Editing a minibinder against a Shewanella DUF3630 protein

The target was a DUF3630 family protein from Shewanella.

Target sequence: MTIHWPLLLKAANDKQLMLLDSQEDWLAERDHLKAEALTLIDSQGISYHCQGGVILASGKQIPLSEVVLWVSDYACQNGHFCSAKIGADSLAQLFEMVRYLEAQ

Starting binder sequence: SREEEKEKKKKRVKKKLKDYALFLIGQKQESLVKQFDELLKRLKKADADEIEKIEKEGEKIMEEYNKKNN

Predicted complex (target, then binder):
């Protein structure tokens, strides 16, 4: 199984998003996250879940429109675009938006 | 205080610049997004005068984008 980094990570029942740029980044966060129900999407749109601290392919297709909603909710949680939808045509744009929202 | 007012202005300008960049990412304006990357980097170390200059530079970029795309 080859993960096409970065991964976009979403916890269930949470509007928080996280980008992981490498397996090293995942290992640094793993202990904080392993008890949560996680959905992960790589740069090619392949989805994964986490079981016992291990990333496994999920076989689910997550439509782009759903990821747009995830990023819109995350942006609003961070004080951006609460009354407007984010416009994006690709995961690459959405990943870049998350990176901007994470930046301090 | 003066320090509190500076930090409030810095936070407001940071949010404004991020809003511009997020919009431009959605418009596939890679070159302009890089200009906002540099403005945000400068903002981290900005004093009160520099904060105002950065905000005006960001507004100018958007004014020119809107003029070309309208």

All structures and changes in binding described here were computed, not measured.

The Lys18Leu + Asp37Met variant's predicted grip on the target was far looser than that of the starting binder, which remained the template (the best design so far). On the binder's first helix, Lys18 had rested against target His80 and Tyr100 and hydrogen-bonded to the backbone of Ala103. On the second, Asp37 had hydrogen-bonded to target Tyr100. Neither hydrophobic replacement could supply such bonds, and the variant could not be placed reliably on the target. Either edit may have been responsible.

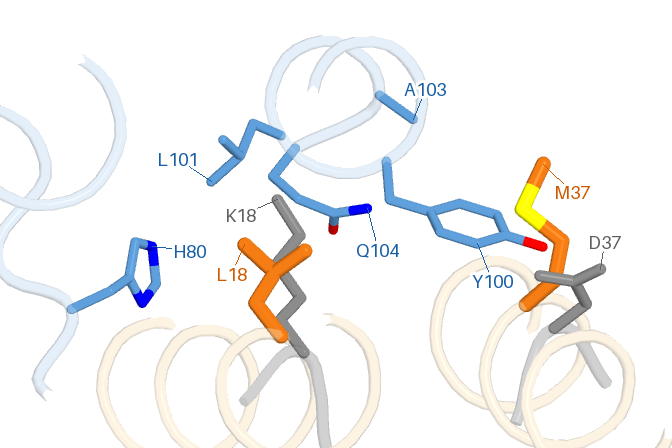
Lys18Leu + Asp37Met near target His80, Tyr100 and Ala103, with old side chains in gray, new ones in orange and target residues in blue. In every panel, a dashed line is a polar contact in that particular model; the text follows the consensus of the predictions, so the two can differ.

Here's what Asp19Tyr did to this binder: it lowered predicted affinity. Asp19, on the first helix, had hydrogen-bonded to target His80, whereas the tyrosine only leaned against target Phe81. The binder's Leu22 also shifted from target His80 and Phe81 toward Ile86 and Tyr100. The ring apparently did not repay the lost bond.

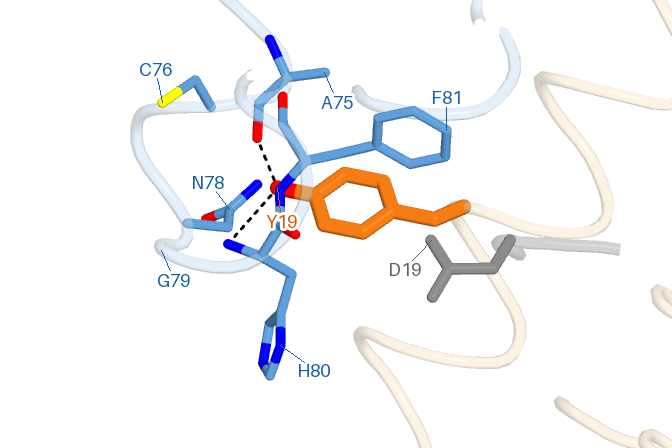
Asp19Tyr beside target His80 and Phe81.

When Leu22Gly + Lys44Gln was introduced, binding was predicted to weaken sharply, and no dependable bound structure emerged. Leu22 had nestled among target His80, Phe81, Met97 and Leu101, while Lys44, on the second helix, had only grazed target Gln104. Glycine removes a hydrophobic side chain and tends to destabilize helices, making it the likelier cause, though it was not tested alone.

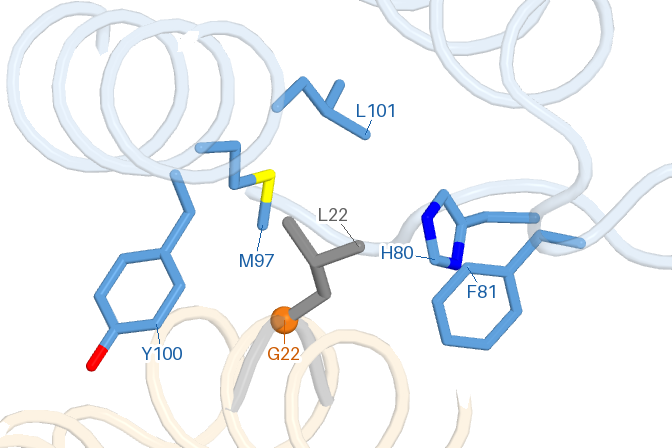
Leu22Gly, laid onto the earlier design's pose, among target His80, Phe81, Met97 and Leu101.

The Lys15Met + Phe36Leu variant's modelled grip was tighter than before, and it became the template. Met15, on the first helix, kept the lysine's contacts with target Gly79 and His80 but gave up its hydrogen bond to the Gly79 backbone. On the second helix, Phe36 had brushed target Tyr100, and Leu36 made no lasting contact. An uncharged chain may sit more comfortably against this target loop, but the contacts alone did not explain the gain.

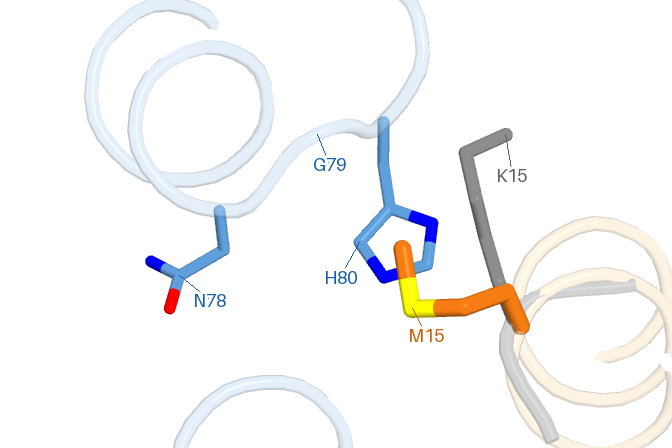
Lys15Met beside target Asn78, Gly79 and His80.

What Leu24Phe + Val33Ile did was leave predicted affinity about where it was, so neither edit was kept. Binder position 24 stayed clear of the target with either side chain. Val33, on the second helix, had touched target Tyr100, while Ile33 just reached target Glu96. Both positions seemed peripheral enough to tolerate a larger hydrophobic residue.

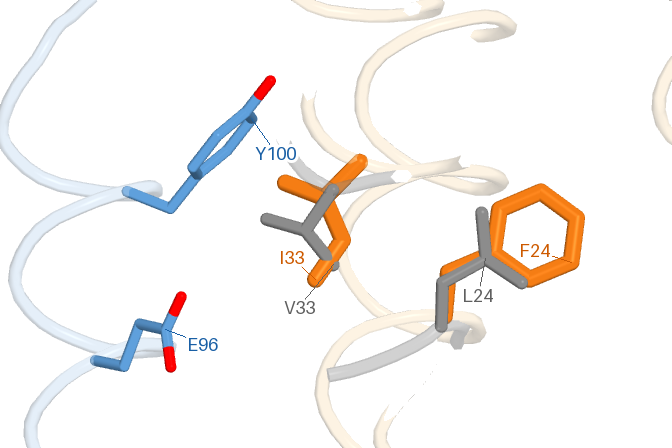
Leu24Phe + Val33Ile, with target Glu96 and Tyr100.

When Asp19Tyr was introduced into the current template, computed binding weakened greatly. The hydrogen bond to target His80 again disappeared, as did the contact between binder Leu22 and that histidine. The tyrosine lay against target Phe81 and Ala84 without finding a replacement bond.

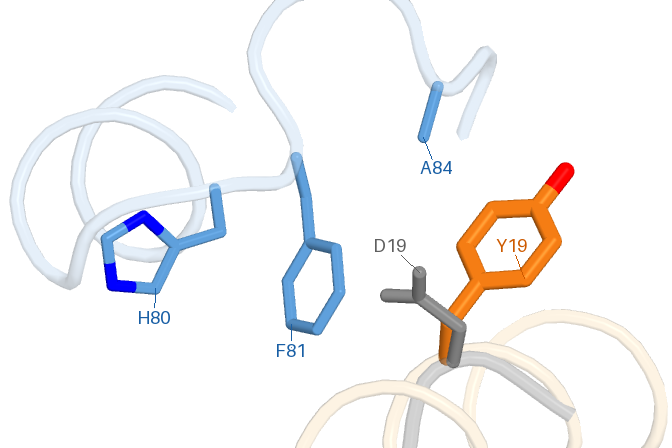
Asp19Tyr among target His80, Phe81 and Ala84.

The Asp19Tyr + Leu22Ile variant's predicted grip was tighter than the template's, and both edits were carried forward. This time Tyr19 settled among target Ala75, Cys76, Cys82, Ala84 and Ile86 and hydrogen-bonded to the Ala84 backbone. Ile22 kept target Met97 and Leu101 but exchanged His80 and Phe81 for Ile86 and Tyr100. Since tyrosine alone had hurt, the differently branched isoleucine probably both fitted this hydrophobic patch and let the ring find a better seat.

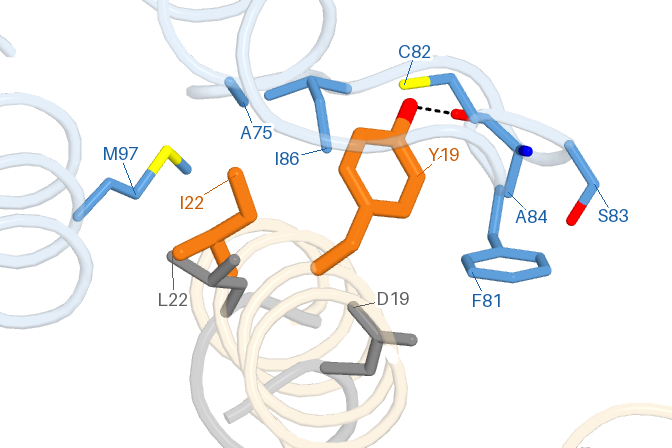
Asp19Tyr + Leu22Ile among target Ala75, Cys82, Ala84, Ile86 and Met97.

As for Met15Lys, it lowered predicted affinity steeply. Met15 had only skimmed target Asn78 in this template, and the lysine made glancing contact with target Gly79, His80 and Phe81. Nearby, binder Lys16 lost target Phe81 and binder Lys18 lost target Leu101. Such faint contacts at position 15 hardly explained the drop, but the lone reversal showed that the predictions preferred methionine there.

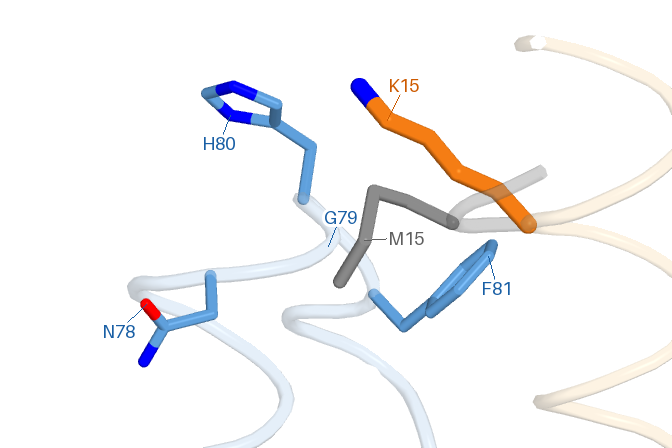
Met15Lys near target Asn78, Gly79, His80 and Phe81.

With Leu36Tyr + Asp37Arg introduced, binding was expected to be much weaker. Tyr36 found no stable target contact, and Arg37 only brushed target Tyr100, where the aspartate had made a hydrogen bond. A short carboxylate suits a tyrosine hydroxyl, so the long, positive arginine was the more plausible culprit, although the pair could not be separated.

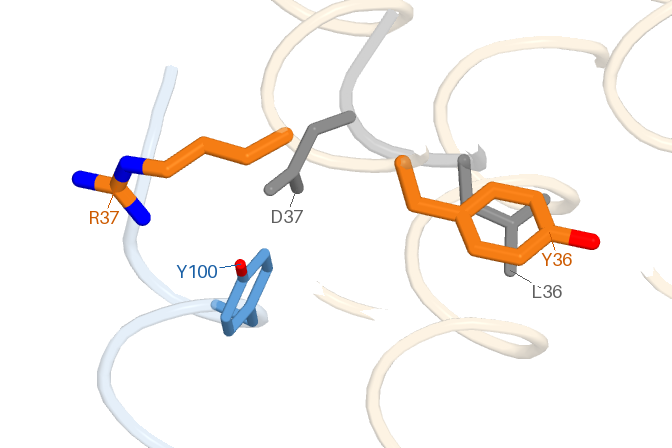
Leu36Tyr + Asp37Arg beside target Tyr100.

The Ile22Val + Gly26Pro variant's computed grip was far looser than before. The smaller valine kept target Ile86, Met97 and Leu101 but no longer reached Tyr100. Gly26, late in the first helix, had lightly touched target Gly87, Gln93 and Met97. Proline pressed against Gly87 and Met97, and the backbone hydrogen bond from binder Ile25 to target Gln93 vanished. Thinner packing and a distorted helix could both have contributed.

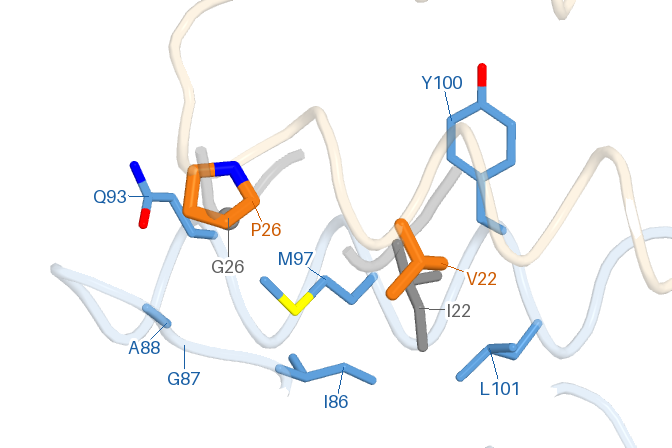
Ile22Val + Gly26Pro among target Ile86, Gly87, Gln93, Met97 and Tyr100.

Here's what Gly26Asn did on its own: it cut predicted affinity drastically, leaving the binder's position on the target uncertain. Together with the proline variant, this suggested that the helix passes too close to target Gly87, Gln93 and Met97 to accommodate side chains of this size.

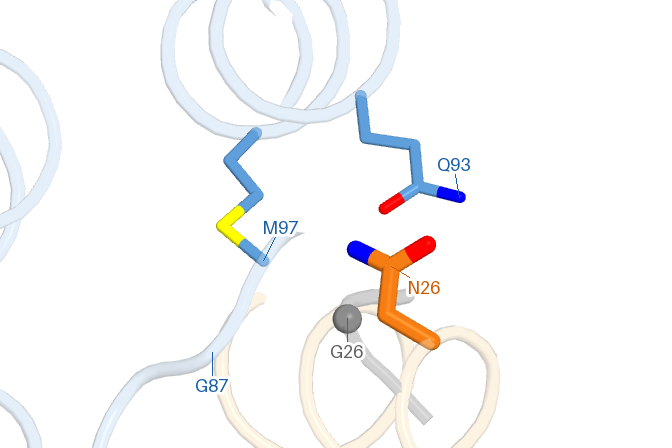
Gly26Asn near target Gly87, Gln93 and Met97.

When Tyr19Phe was introduced, modelled binding weakened markedly. Without the hydroxyl, the ring made no hydrogen bond to the backbone of target Ala84, left its seat by Ala75, Cys76, Cys82 and Ile86, and touched only Phe81. The polar tip had apparently been what held the ring in place.

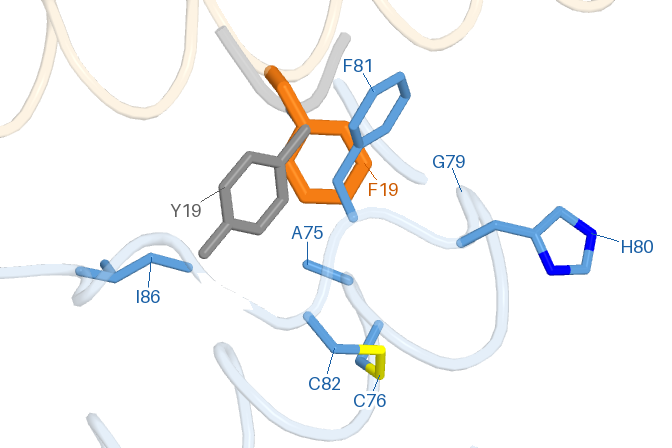
Tyr19Phe among target Ala75, Cys76, Phe81, Cys82 and Ile86.

The Arg12Lys + Lys16Phe variant's predicted grip was much looser than the template's. On the first helix, Arg12 had grazed target Phe81 and Lys16 had lain against it, but neither replacement stayed in touch with the target. Binder Tyr19 also lost target Ala75. Placing an aromatic ring near Phe81 evidently did not ensure stacking, though neither edit could be singled out.

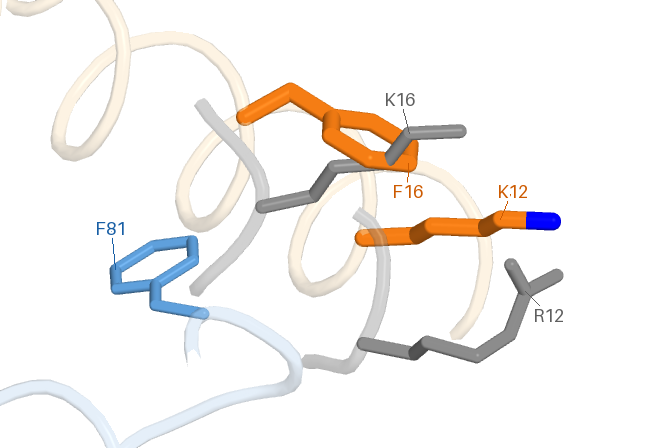
Arg12Lys + Lys16Phe near target Phe81.

The effect of Arg12Met + Lys28His was to keep predicted affinity roughly unchanged, and the template stayed. Met12 lost the arginine's faint contact with target Phe81. In the loop between the binder's helices, Lys28 had formed a salt bridge with target Asp89, and His28 instead hydrogen-bonded to Asp89 and Gln93. One polar interaction seemed able to stand in for another, and Arg12 looked dispensable.

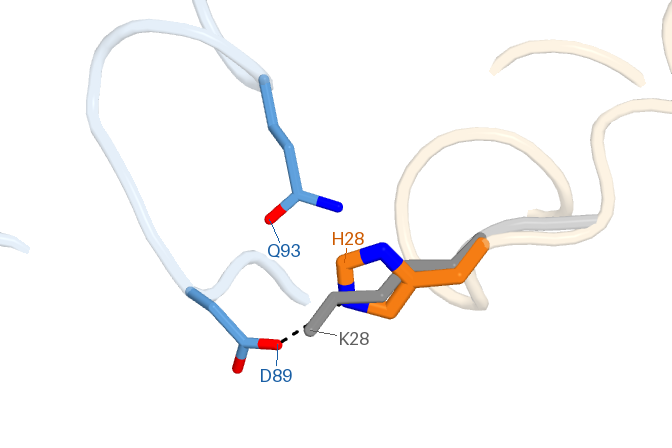
Lys28His beside target Asp89 and Gln93.

When Tyr19Asp was introduced, binding was predicted to stay about the same, and the edit was not kept. The aspartate abandoned the tyrosine's site around target Ala84 but regained its hydrogen bond to target His80, which binder Met15 and Lys18 also contacted again. The two arrangements appeared comparable, pointing to Ile22 as the main source of the earlier gain from Asp19Tyr + Leu22Ile.

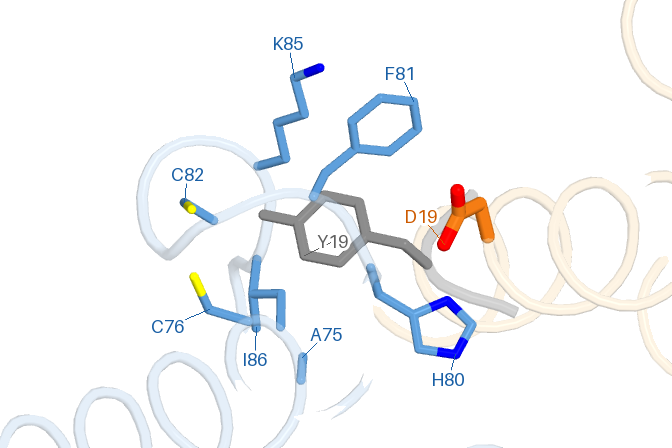
Tyr19Asp among target Ala75, Cys76, His80, Phe81 and Ile86.

The Tyr19Glu variant's predicted grip was tighter than before, making it the new template. Glu19 gave up the tyrosine's site, lay along target Phe81 and Ser83, and hydrogen-bonded to Ser83. Binder Lys18 now hydrogen-bonded to target His80, and binder Met15 rested against that same ring. Being one carbon longer than aspartate, glutamate could plausibly reach the serine while leaving His80 to its neighbors.

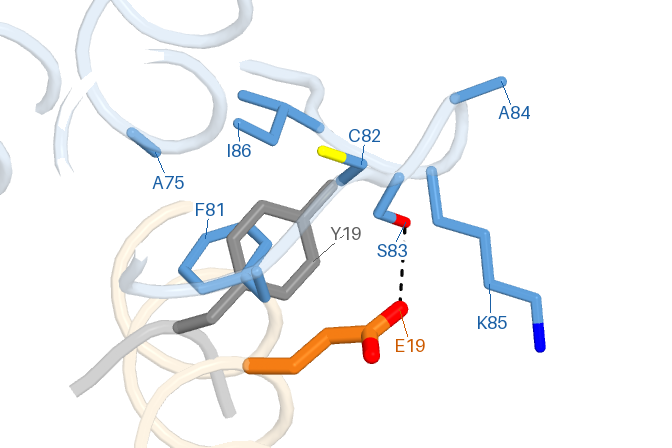
Tyr19Glu near target Phe81, Ser83 and Ala84.

Here's what Met15Lys + Leu36Phe did: it lowered predicted affinity. Lys15 kept the contact with target His80 and recovered its hydrogen bond to the Gly79 backbone, while Phe36 lightly touched target Tyr100. The added bond was not enough, consistent with the earlier preference for methionine. The cost of drawing a charged group out of water may have outweighed it.

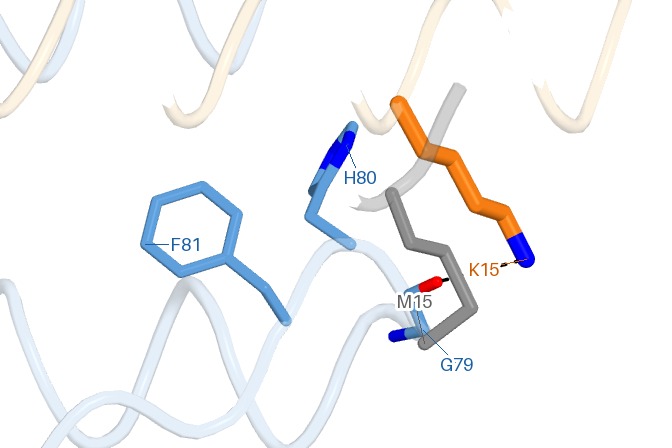
Met15Lys beside target Gly79, His80 and Phe81.

When Glu19Tyr + Leu36Phe was introduced, computed binding stayed about the same, so the template was retained. Tyr19 returned to its site, trading the hydrogen bond to target Ser83 for one to the Ala84 backbone, while binder Met15 and Lys18 let go of target His80. Phe36 again only skimmed target Tyr100. Glutamate had beaten tyrosine alongside Leu36, so phenylalanine may have offset a small loss, and Leu36 seemed unlikely to be essential.

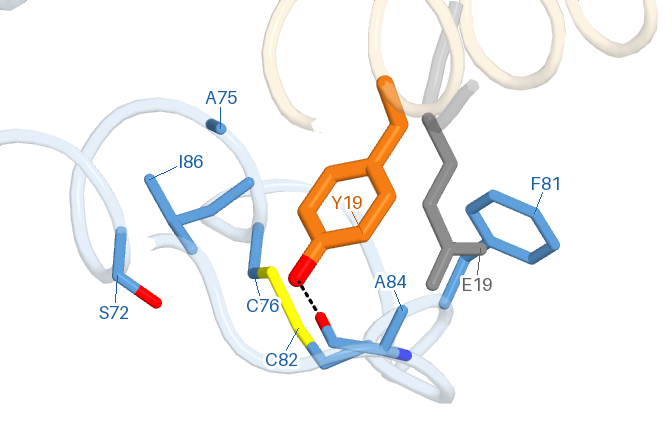
Glu19Tyr among target Ala75, Cys76, Phe81, Ala84 and Ile86.

The best design overall carried Lys15Met + Asp19Glu + Leu22Ile + Phe36Leu. It was predicted to bind far better than the starting binder, with a confidently modelled interface.

Final binder sequence: SREEEKEKKKKRVKMKLKEYAIFLIGQKQESLVKQLDELLKRLKKADADEIEKIEKEGEKIMEEYNKKNN

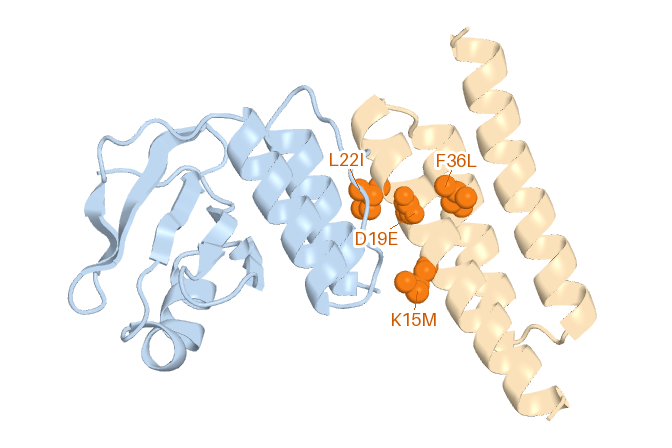
The final complex, with the target in pale blue, the binder in pale orange and side chains that differ from the start as orange spheres.

Against this target, the predictions favored a binder helix laid across the hydrophobic patch of target Phe81, Ile86, Met97, Tyr100 and Leu101. Isoleucine at binder position 22 filled its center, with Ala21 and Ile25 also covering target Tyr100. Position 26 was best left as glycine, where the binder's backbone hydrogen-bonded to target Gln93.

Along the target's His80 loop, they favored methionine over lysine at binder position 15 and a side chain able to make a hydrogen bond at 19. Glutamate reaching target Ser83 was the preferred choice, aspartate was workable, and tyrosine worked only alongside Ile22. Binder Lys18 and Asp37, bonded to target His80 and Tyr100 respectively, looked worth keeping, although they were only changed in paired edits. Binder positions 12, 24, 28, 33 and 36 appeared more forgiving. The predictions argued against phenylalanine at 19 and added bulk at 26 and, less certainly, against shrinking residue 22 or replacing Lys16 with an aromatic ring.